Designing a minibinder against a Nitrospirota DNA methylase

An isoleucine on a beta strand offers its branched, nonpolar side chain at the binding site of the target, a DNA methylase from a Nitrospirota bacterium. Nearby in the chain are a lysine, a glutamine and a tyrosine, as well as a short loop carrying an asparagine.

The target sequence is: MTDAERLLWLKICRKQLKGYQFYRQKIIGNYIADFYCPKAKLIIELDGGQHYSGERKWKDRVRDEYMRSMGIKVLRFSDKEIFRNLRGIIEEIWSYLYL

The starting binder, a helical design of 94 residues, is: QPAPRLTRREAKRAFRSVAYAVGQVDLNDEEQLEAVLSRIARLQRQLRQQQQQQDEDDDDEADDEDERMAIRYFRRLLAMYRRLRRRLRALRAQ

This is the structural model for those sequences.
Amino acid sequence: MTDAERLLWLKICRKQLKGYQFYRQKIIGNYIADFYCPKAKLIIELDGGQHYSGERKWKDRVRDEYMRSMGIKVLRFSDKEIFRNLRGIIEEIWSYLYL
Amino acid sequence: QPAPRLTRREAKRAFRSVAYAVGQVDLNDEEQLEAVLSRIARLQRQLRQQQQQQDEDDDDEADDEDERMAIRYFRRLLAMYRRLRRRLRALRAQ
């Protein structure tokens, strides 16, 4: 688990975000989601590398399409965004967790 | 009744058995490829089911080494499955 993943997990674990349960490394179909909240149908993906190859972007699109067909929203952030603006990322995630 | 959860040692043994079969498969034999693909998929389903059962337990104690190891095996099984699936498709296109 990367440092960015560890930092985000510390802010979303133990139902501390509106009482919503998150899971790490959740197997969904033939994919593994970095973080998943079943109640909100929300996946959070951290992009640990600056991989802008066409093959990588194609694979990400296919994965996201599969998740969307399941009614699952995918939020994707870079490690850099985690380190620079973790608070803003938490606020964005929070906005997808309605009570 | 849910299937028994694989321990770290059991998951390692199951993974090694599948990996051996992958290493021995005749890449020109569609029947063998299909058989090995089925074995991979079976272990993947077991690991997926095991994680779902664990998610119903104590969730924040889930930094369990057995679970982390099972996820590593699941990633490796995915890579094997995709590689052999591509080979099977190529063989059928000949």
């Amino acid at each position: 688990m990367t440092d960015a993943e560890r930092l985000l997990w510390l802010k979303i674990c133990r139902k501390q975000l509106k009482g919503y349960q998150f899971y790490r490394q959740k197997i969904i179909g033939n994919y593994i989601a970095d973080f998943y909240c079943p109640k909100a149908k929300l996946i959070i993906e951290l992009d640990g590398g600056q991989h802008y190859s066409g093959e990588r972007k194609w694979k990400d699109r296919v994965r996201d399409e599969y998740m969307r067909s399941m009614g699952i929203k995918v939020l994707r952030f870079s490690d850099k965004e985690i380190f620079r603006n973790l608070r803003g990322i938490i606020e964005e995630i929070w906005s997808y967790l309605y009570l | 009744q849910p299937a028994p959860r694989l321990t770290r040692r059991e998951a390692k043994r199951a993974f090694r058995s599948v990996a051996y079969a992958v290493g021995q498969v005749d890449l020109n034999d569609e029947e063998q490829l299909e058989a090995v693909l089925s074995r991979i998929a079976r272990l993947q389903r077991q690991l997926r089911q095991q994680q779902q059962q664990q998610d119903e337990d104590d969730d924040d104690e889930a930094d369990d080494e057995d679970e982390r190891m099972a996820i590593r095996y699941f990633r490796r099984l995915l890579a094997m499955y995709r590689r052999l699936r591509r080979r099977l498709r190529a063989l059928r296109a000949q």

The binder's second helix lays R48, Q51 and D55 along the target strand running from Y23 to that isoleucine, I27. From the following loop, binder D60 reaches target C13 and R14. The third helix sets I71, F74, R75, L78 and R82 against a surface formed by target Q25, I27, N30 and I32.

Every structure and every change in binding described here is computed, and none is measured. Each mutant is compared with the parent sequence, meaning the best design so far.

What happens when F74A trims a phenylalanine in the binder's third helix to a methyl group? The mutant is a poorer predicted binder. In the parent sequence, the ring rests against target I27 and I32, and with alanine the model finds no reliable placement for the binder. Alanine is probably too short to cover these nonpolar side chains, and F74 stays.

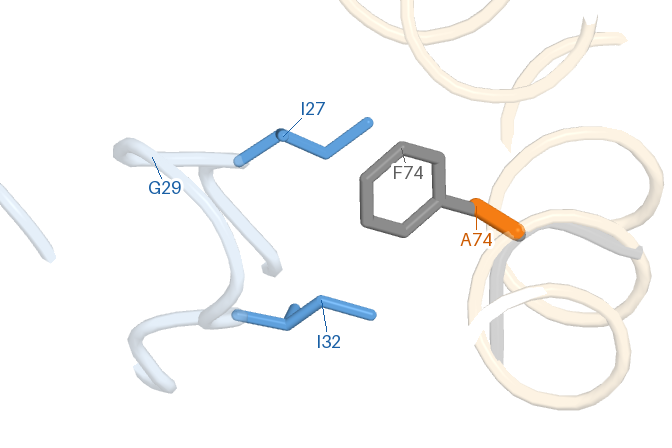
F74A is shown near target I27, G29 and I32, with the mutant laid onto the parent's pose, the old side chain in gray, the new one in orange and target residues in blue. These views use one predicted model apiece and draw its polar contacts as dashes; the text goes by what most predictions agree on, which may be fewer bonds.

What about F74Y, which keeps the ring and adds a hydroxyl? This mutation is computed to be unfavorable and is dropped. The complex becomes uncertain, so the tyrosine's contacts cannot be read. A plausible explanation is that a hydroxyl beside target I27 and I32 crowds them, or sheds water without finding a hydrogen-bond partner.

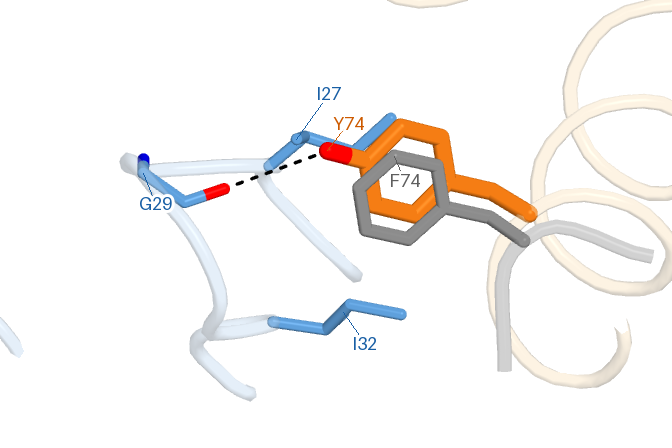
F74Y is shown with target I27, G29 and I32.

How does the binder fare with R48L in its second helix and D60Q in the loop? It underperforms in silico, and neither mutation is kept. Binder R48 lies against target I27 and hydrogen-bonds to the backbone of G29, while binder D60 touches target C13 and R14 and bonds to the R14 backbone. Leucine cannot make a side-chain hydrogen bond, and glutamine removes a negative charge beside an arginine. Either could matter, but the mutant has no dependable pose and the two effects cannot be separated.

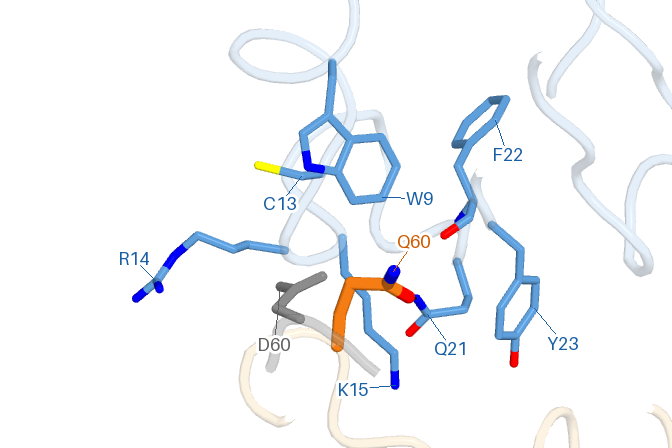
D60Q is shown among target residues including W9, C13, R14 and Q21.

Suppose I71V and F74H are made together in the third helix: what follows? By the model, this mutant is less likely to bind, so the parent sequence stands. Binder I71 normally meets target Q25 and I27, and F74 covers target I27 and I32. With a shorter branch and a more polar ring, no clear binding arrangement emerges. Thinner nonpolar cover over I27 is a reasonable guess at the cause.

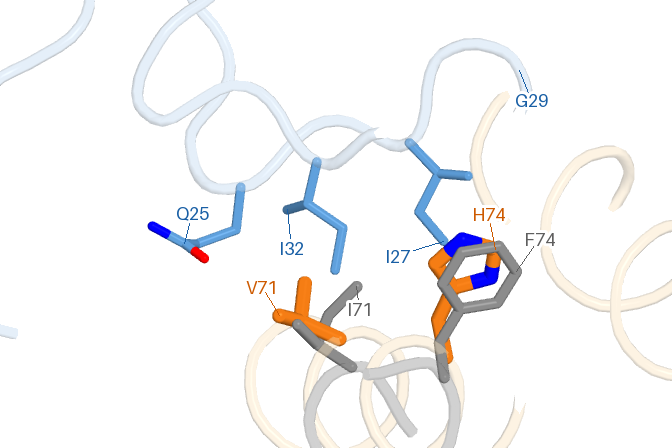
I71V and F74H are shown with target Q25, I27, G29 and I32.

Farther along that helix, what do L78S and R86Y do? The mutant outperforms its parent in silico and becomes the parent sequence. Binder L78 simply leans on target N30, whereas the small serine hydrogen-bonds to the N30 backbone, and binder F74 now reaches N30 too. Binder position 86 has no lasting target contact as either arginine or tyrosine. The contacts suggest a closer fit around the target loop, although neither mutation is tested alone.

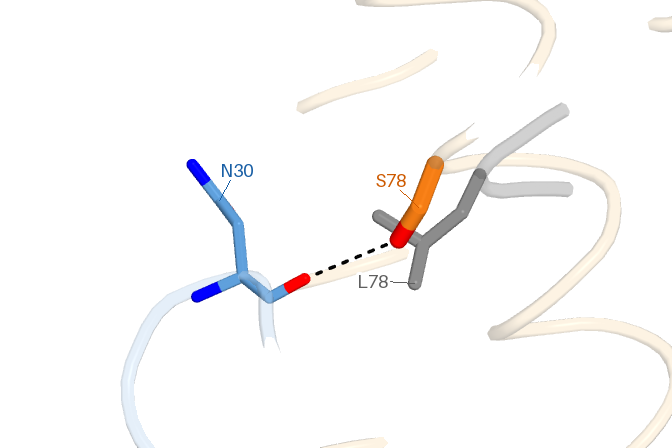
L78S is shown beside target N30.

What is the effect of D59P in the binder's loop? It is computed to be favorable and is carried forward. The aspartate has no consistent partner on the target, but the proline ring settles against target Q21 and Y23. Elsewhere, binder Q44 gains a hydrogen bond to target N30. Proline restricts its own backbone, so it may steady this loop while supplying a compact nonpolar surface for the tyrosine.

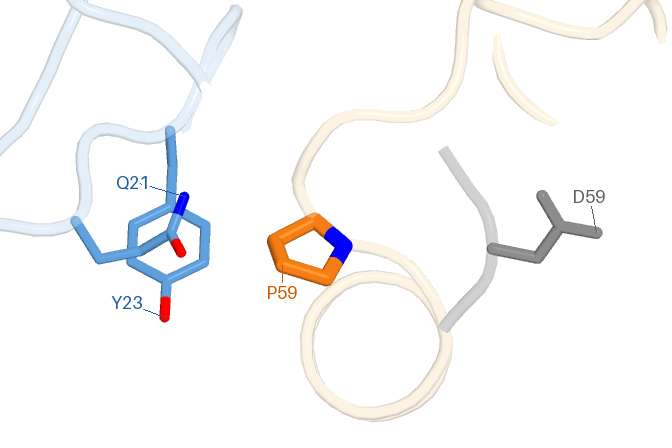
D59P is shown with target Q21 and Y23, the old binder laid onto the new pose.

In this new parent sequence, how does F74H behave alone? It gives a poorer predicted binder, and phenylalanine is retained. Binder F74 spans target I27, N30 and I32, but histidine keeps only the contact with I27. The hydrogen bond from binder R48 to the target G29 backbone also disappears. A flat ring is apparently not enough here when it is smaller and more polar.

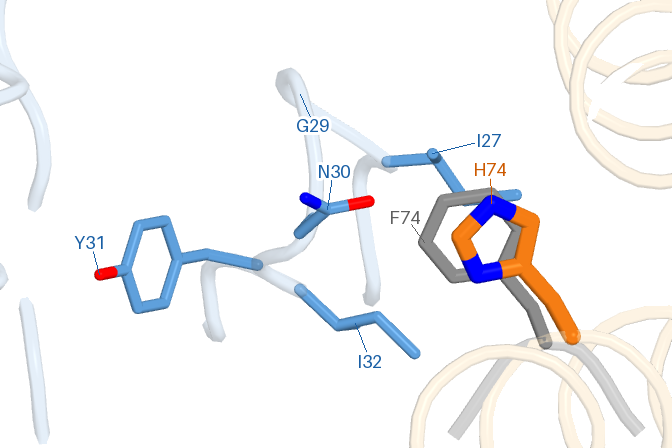
F74H is shown with target I27, G29, N30, Y31 and I32.

What if the neighboring mutations F74K and R75Q are combined? The model rates the mutant far less likely to bind, and it is discarded. Lysine brings a charge to where phenylalanine covers the target's isoleucines. Glutamine shortens binder R75, which hydrogen-bonds to target Q25 and lies along I32. The binder can no longer be placed with confidence, perhaps because adjacent supports on the third helix are disturbed at once.

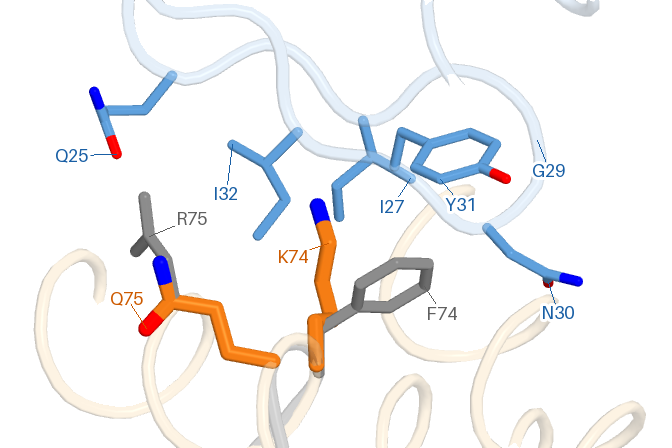
F74K and R75Q are shown near target Q25, I27, N30 and I32, with the mutant laid onto the parent's pose.

What comes of moving the aromatic ring one helical turn, through I71F and F74Q? The pair is computed to be strongly unfavorable and is not kept. In the parent sequence, binder I71 and F74 both touch target I27 and I32, while the mutant yields no trustworthy complex. A ring at 71 does not seem to make up for a polar amide at 74, and its bulk may add a problem of its own.

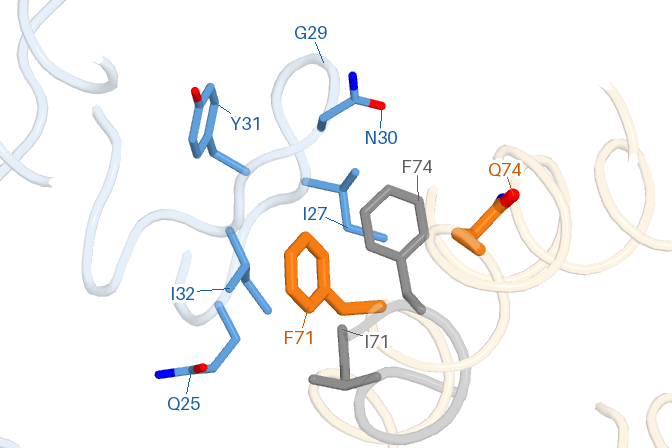
I71F and F74Q are shown with target residues including Q25, I27, N30 and I32.

How do D60E in the loop and R68G in the third helix compare with the parent sequence? Together they underperform in silico and are left behind. Glutamate preserves the aspartate's current contacts, touching target W9 and R14 and hydrogen-bonding to Q21 and the R14 backbone. Binder position 68 stays free of steady contact. These local contacts do not explain the result, but hydrogen bonds vanish elsewhere, between binder Q44 and target N30 and between the binder E61 backbone and target R24. Glycine may loosen the helix, or the longer acid may shift the loop.

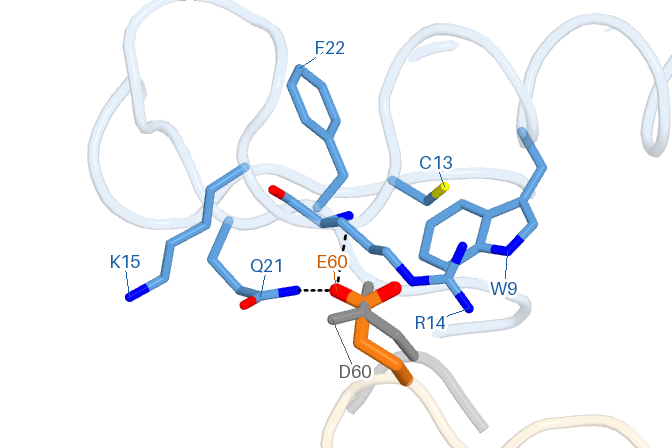
D60E is shown with target residues including W9, R14 and Q21.

In the second helix, what does Q51Y do? It makes a much poorer predicted binder, so glutamine stays. Binder Q51 hydrogen-bonds to the backbone of target Q25 and I27 while nestling against K26 and I27. An amide can both donate and accept hydrogen bonds, which suits the exposed edge of a strand. The bulky tyrosine probably cannot reproduce that geometry, and the model settles on no convincing pose.

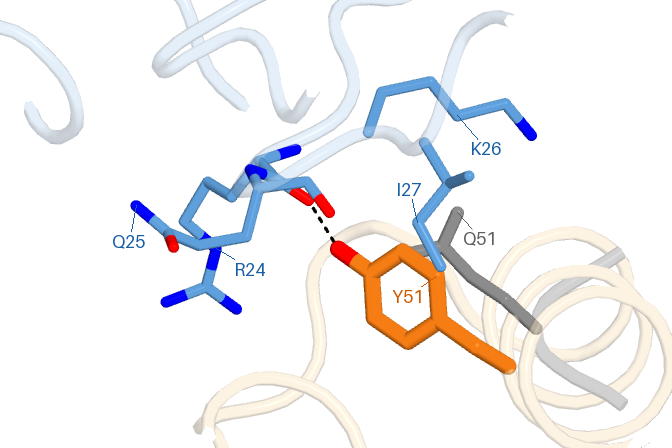
Q51Y is shown with target R24, Q25, K26 and I27.

And if Q51I is paired with F74Y? This mutant underperforms by a wide margin in silico and is set aside. Isoleucine's side chain cannot hydrogen-bond to the target strand, and tyrosine again brings a hydroxyl toward target I27 and I32. The binder's position is unresolved, and each mutation's share of the loss is unknown, though F74Y is unfavorable alone in the starting design.

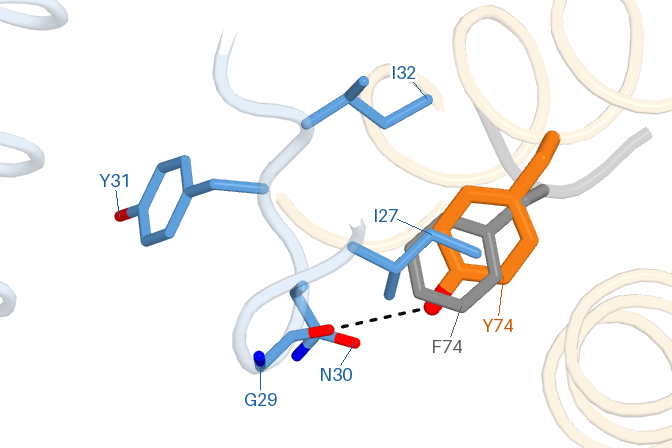
F74Y is shown with target I27, G29, N30, Y31 and I32.

What does the model make of R68K in the third helix? Predicted binding is essentially unchanged, and the parent sequence keeps its arginine. Neither side chain holds a steady contact with the target. Both are positive and comfortable in a helix, which may be why the exchange matters so little.

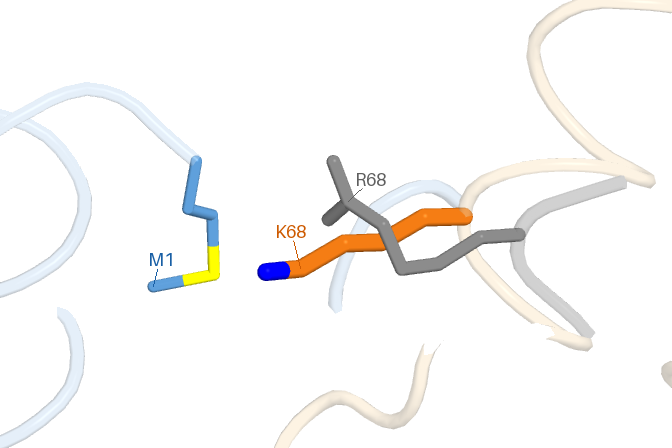
R68K is shown with target M1.

What happens when D55F replaces an acid in the second helix with an aromatic ring? The mutant is a better predicted binder and takes over as the parent sequence. Binder D55 touches target Y23 and forms a salt bridge with K26. Phenylalanine gives up that bridge and lies against both residues. An exposed salt bridge is often worth little because water competes for the charges, so covering the tyrosine ring and the lysine's hydrocarbon stem may be worth more.

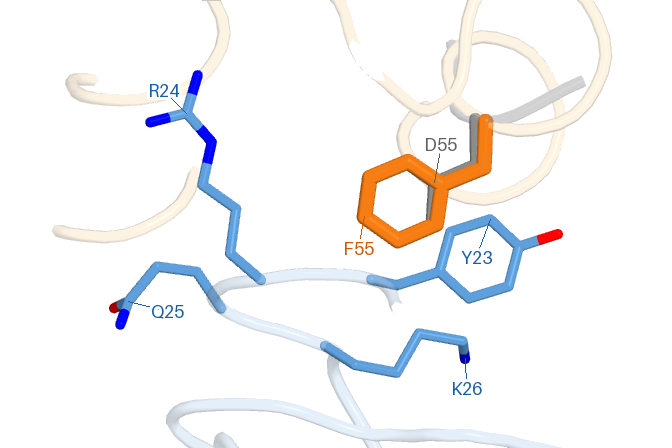
D55F is shown with target Y23, R24, Q25 and K26.

Where do A11M in the first helix and Q44M in the second lead? By the model, the mutant is more likely to bind, and both mutations are kept. Binder position 11 has no stable target contact before or after. At binder position 44, a hydrogen bond to target N30 gives way to methionine resting against that residue, and the bond between the binder E61 backbone and target R24 is lost. The contacts alone do not explain the gain. Methionine's flexible, helix-friendly side chain may help, but neither mutation can be credited separately.

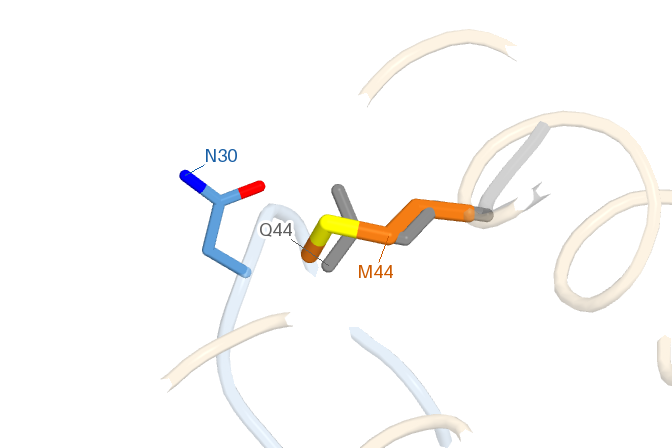
Q44M is shown beside target N30.

How does Q52E in the second helix combine with F74H? The combination is computed to be unfavorable and is not adopted. Binder Q52 only grazes target K26, whereas glutamate forms a salt bridge with it. Histidine this time retains the contacts with target I27, N30 and I32, yet binder M44 leaves target N30 and binder R48 loses its bond to the target G29 backbone. That bond also goes with F74H alone, suggesting that histidine unsettles the fit around this loop even when it reaches the same neighbors.

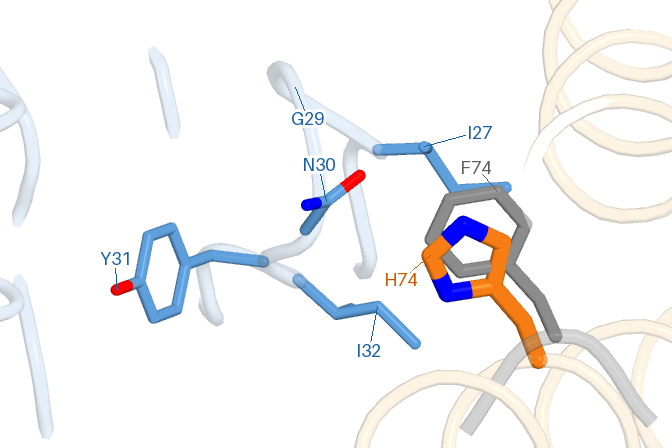
F74H is shown amid target I27, G29, N30, Y31 and I32.

What results from Q51N, a shorter amide, together with A62P in the loop? The mutant is a poorer predicted binder, and the parent sequence is unchanged. Asparagine still bonds to the backbone of target Q25 and I27 and touches I27, but it no longer lies against K26. Binder position 62 just brushes target R24 in either form. Hydrogen bonds appear from binder R48 to target N30, binder Q52 to target K26, and the binder E61 backbone to target R24, without a net benefit. Glutamine's extra reach may matter, or proline may constrain this part of the loop awkwardly.

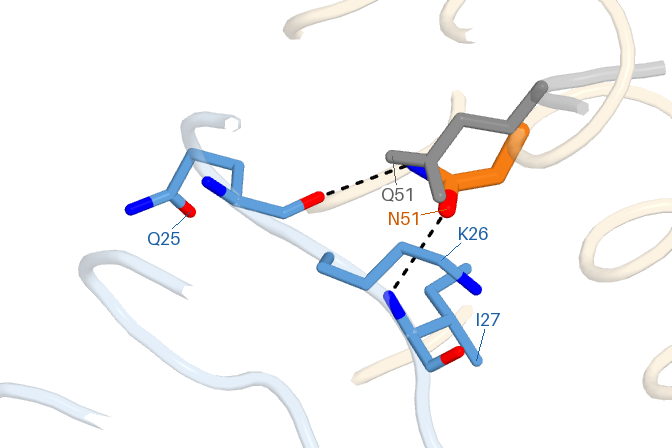
Q51N is shown with target Q25, K26 and I27.

The best design overall carries A11M, Q44M, D55F, D59P, L78S and R86Y. It is a far better predicted binder than the starting design, and its interface is modelled with confidence.

Its sequence is: QPAPRLTRREMKRAFRSVAYAVGQVDLNDEEQLEAVLSRIARLMRQLRQQQQQQFEDDPDEADDEDERMAIRYFRRLSAMYRRLRYRLRALRAQ

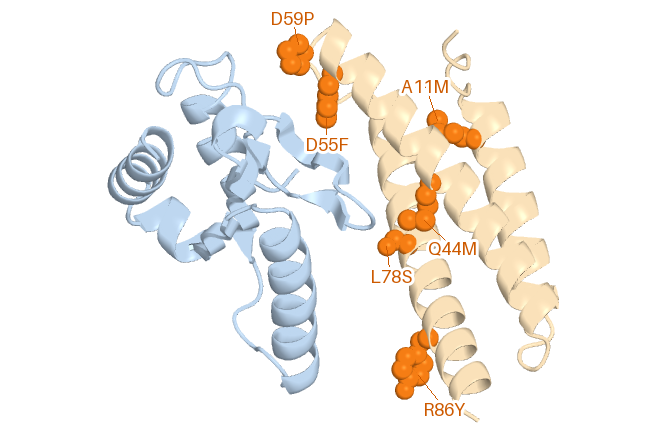
The whole final complex is shown with the target in pale blue, the binder in pale orange and the side chains that differ from the start as orange spheres.

The predictions favor a binder that covers target I27 and I32 with nonpolar side chains and hydrogen-bonds to the target backbone beside them. Phenylalanine at binder position 74 supplies that cover alongside I71, and glutamine at 51 pairs with the backbone of target Q25 and I27. Binder R48, D60 and R75 add hydrogen bonds to target G29, R14 and Q25 respectively, although these three positions and I71 are never varied alone.

Around target Y23, the model prefers nonpolar rings to aspartates, with phenylalanine at binder position 55 and proline at 59. Near target N30, it favors designs with a small hydrogen-bonding serine at binder position 78 and a methionine at 44, with the caution that each arrives with a second mutation that makes no steady target contact.

The predictions argue against shrinking binder F74 or giving it polar or charged groups, and against replacing Q51, especially with a side chain that lacks its amide. They also discourage judging a mutant by its new salt bridges or hydrogen bonds alone, since on this target those can accompany weaker predicted binding when close side-chain contact is lost elsewhere.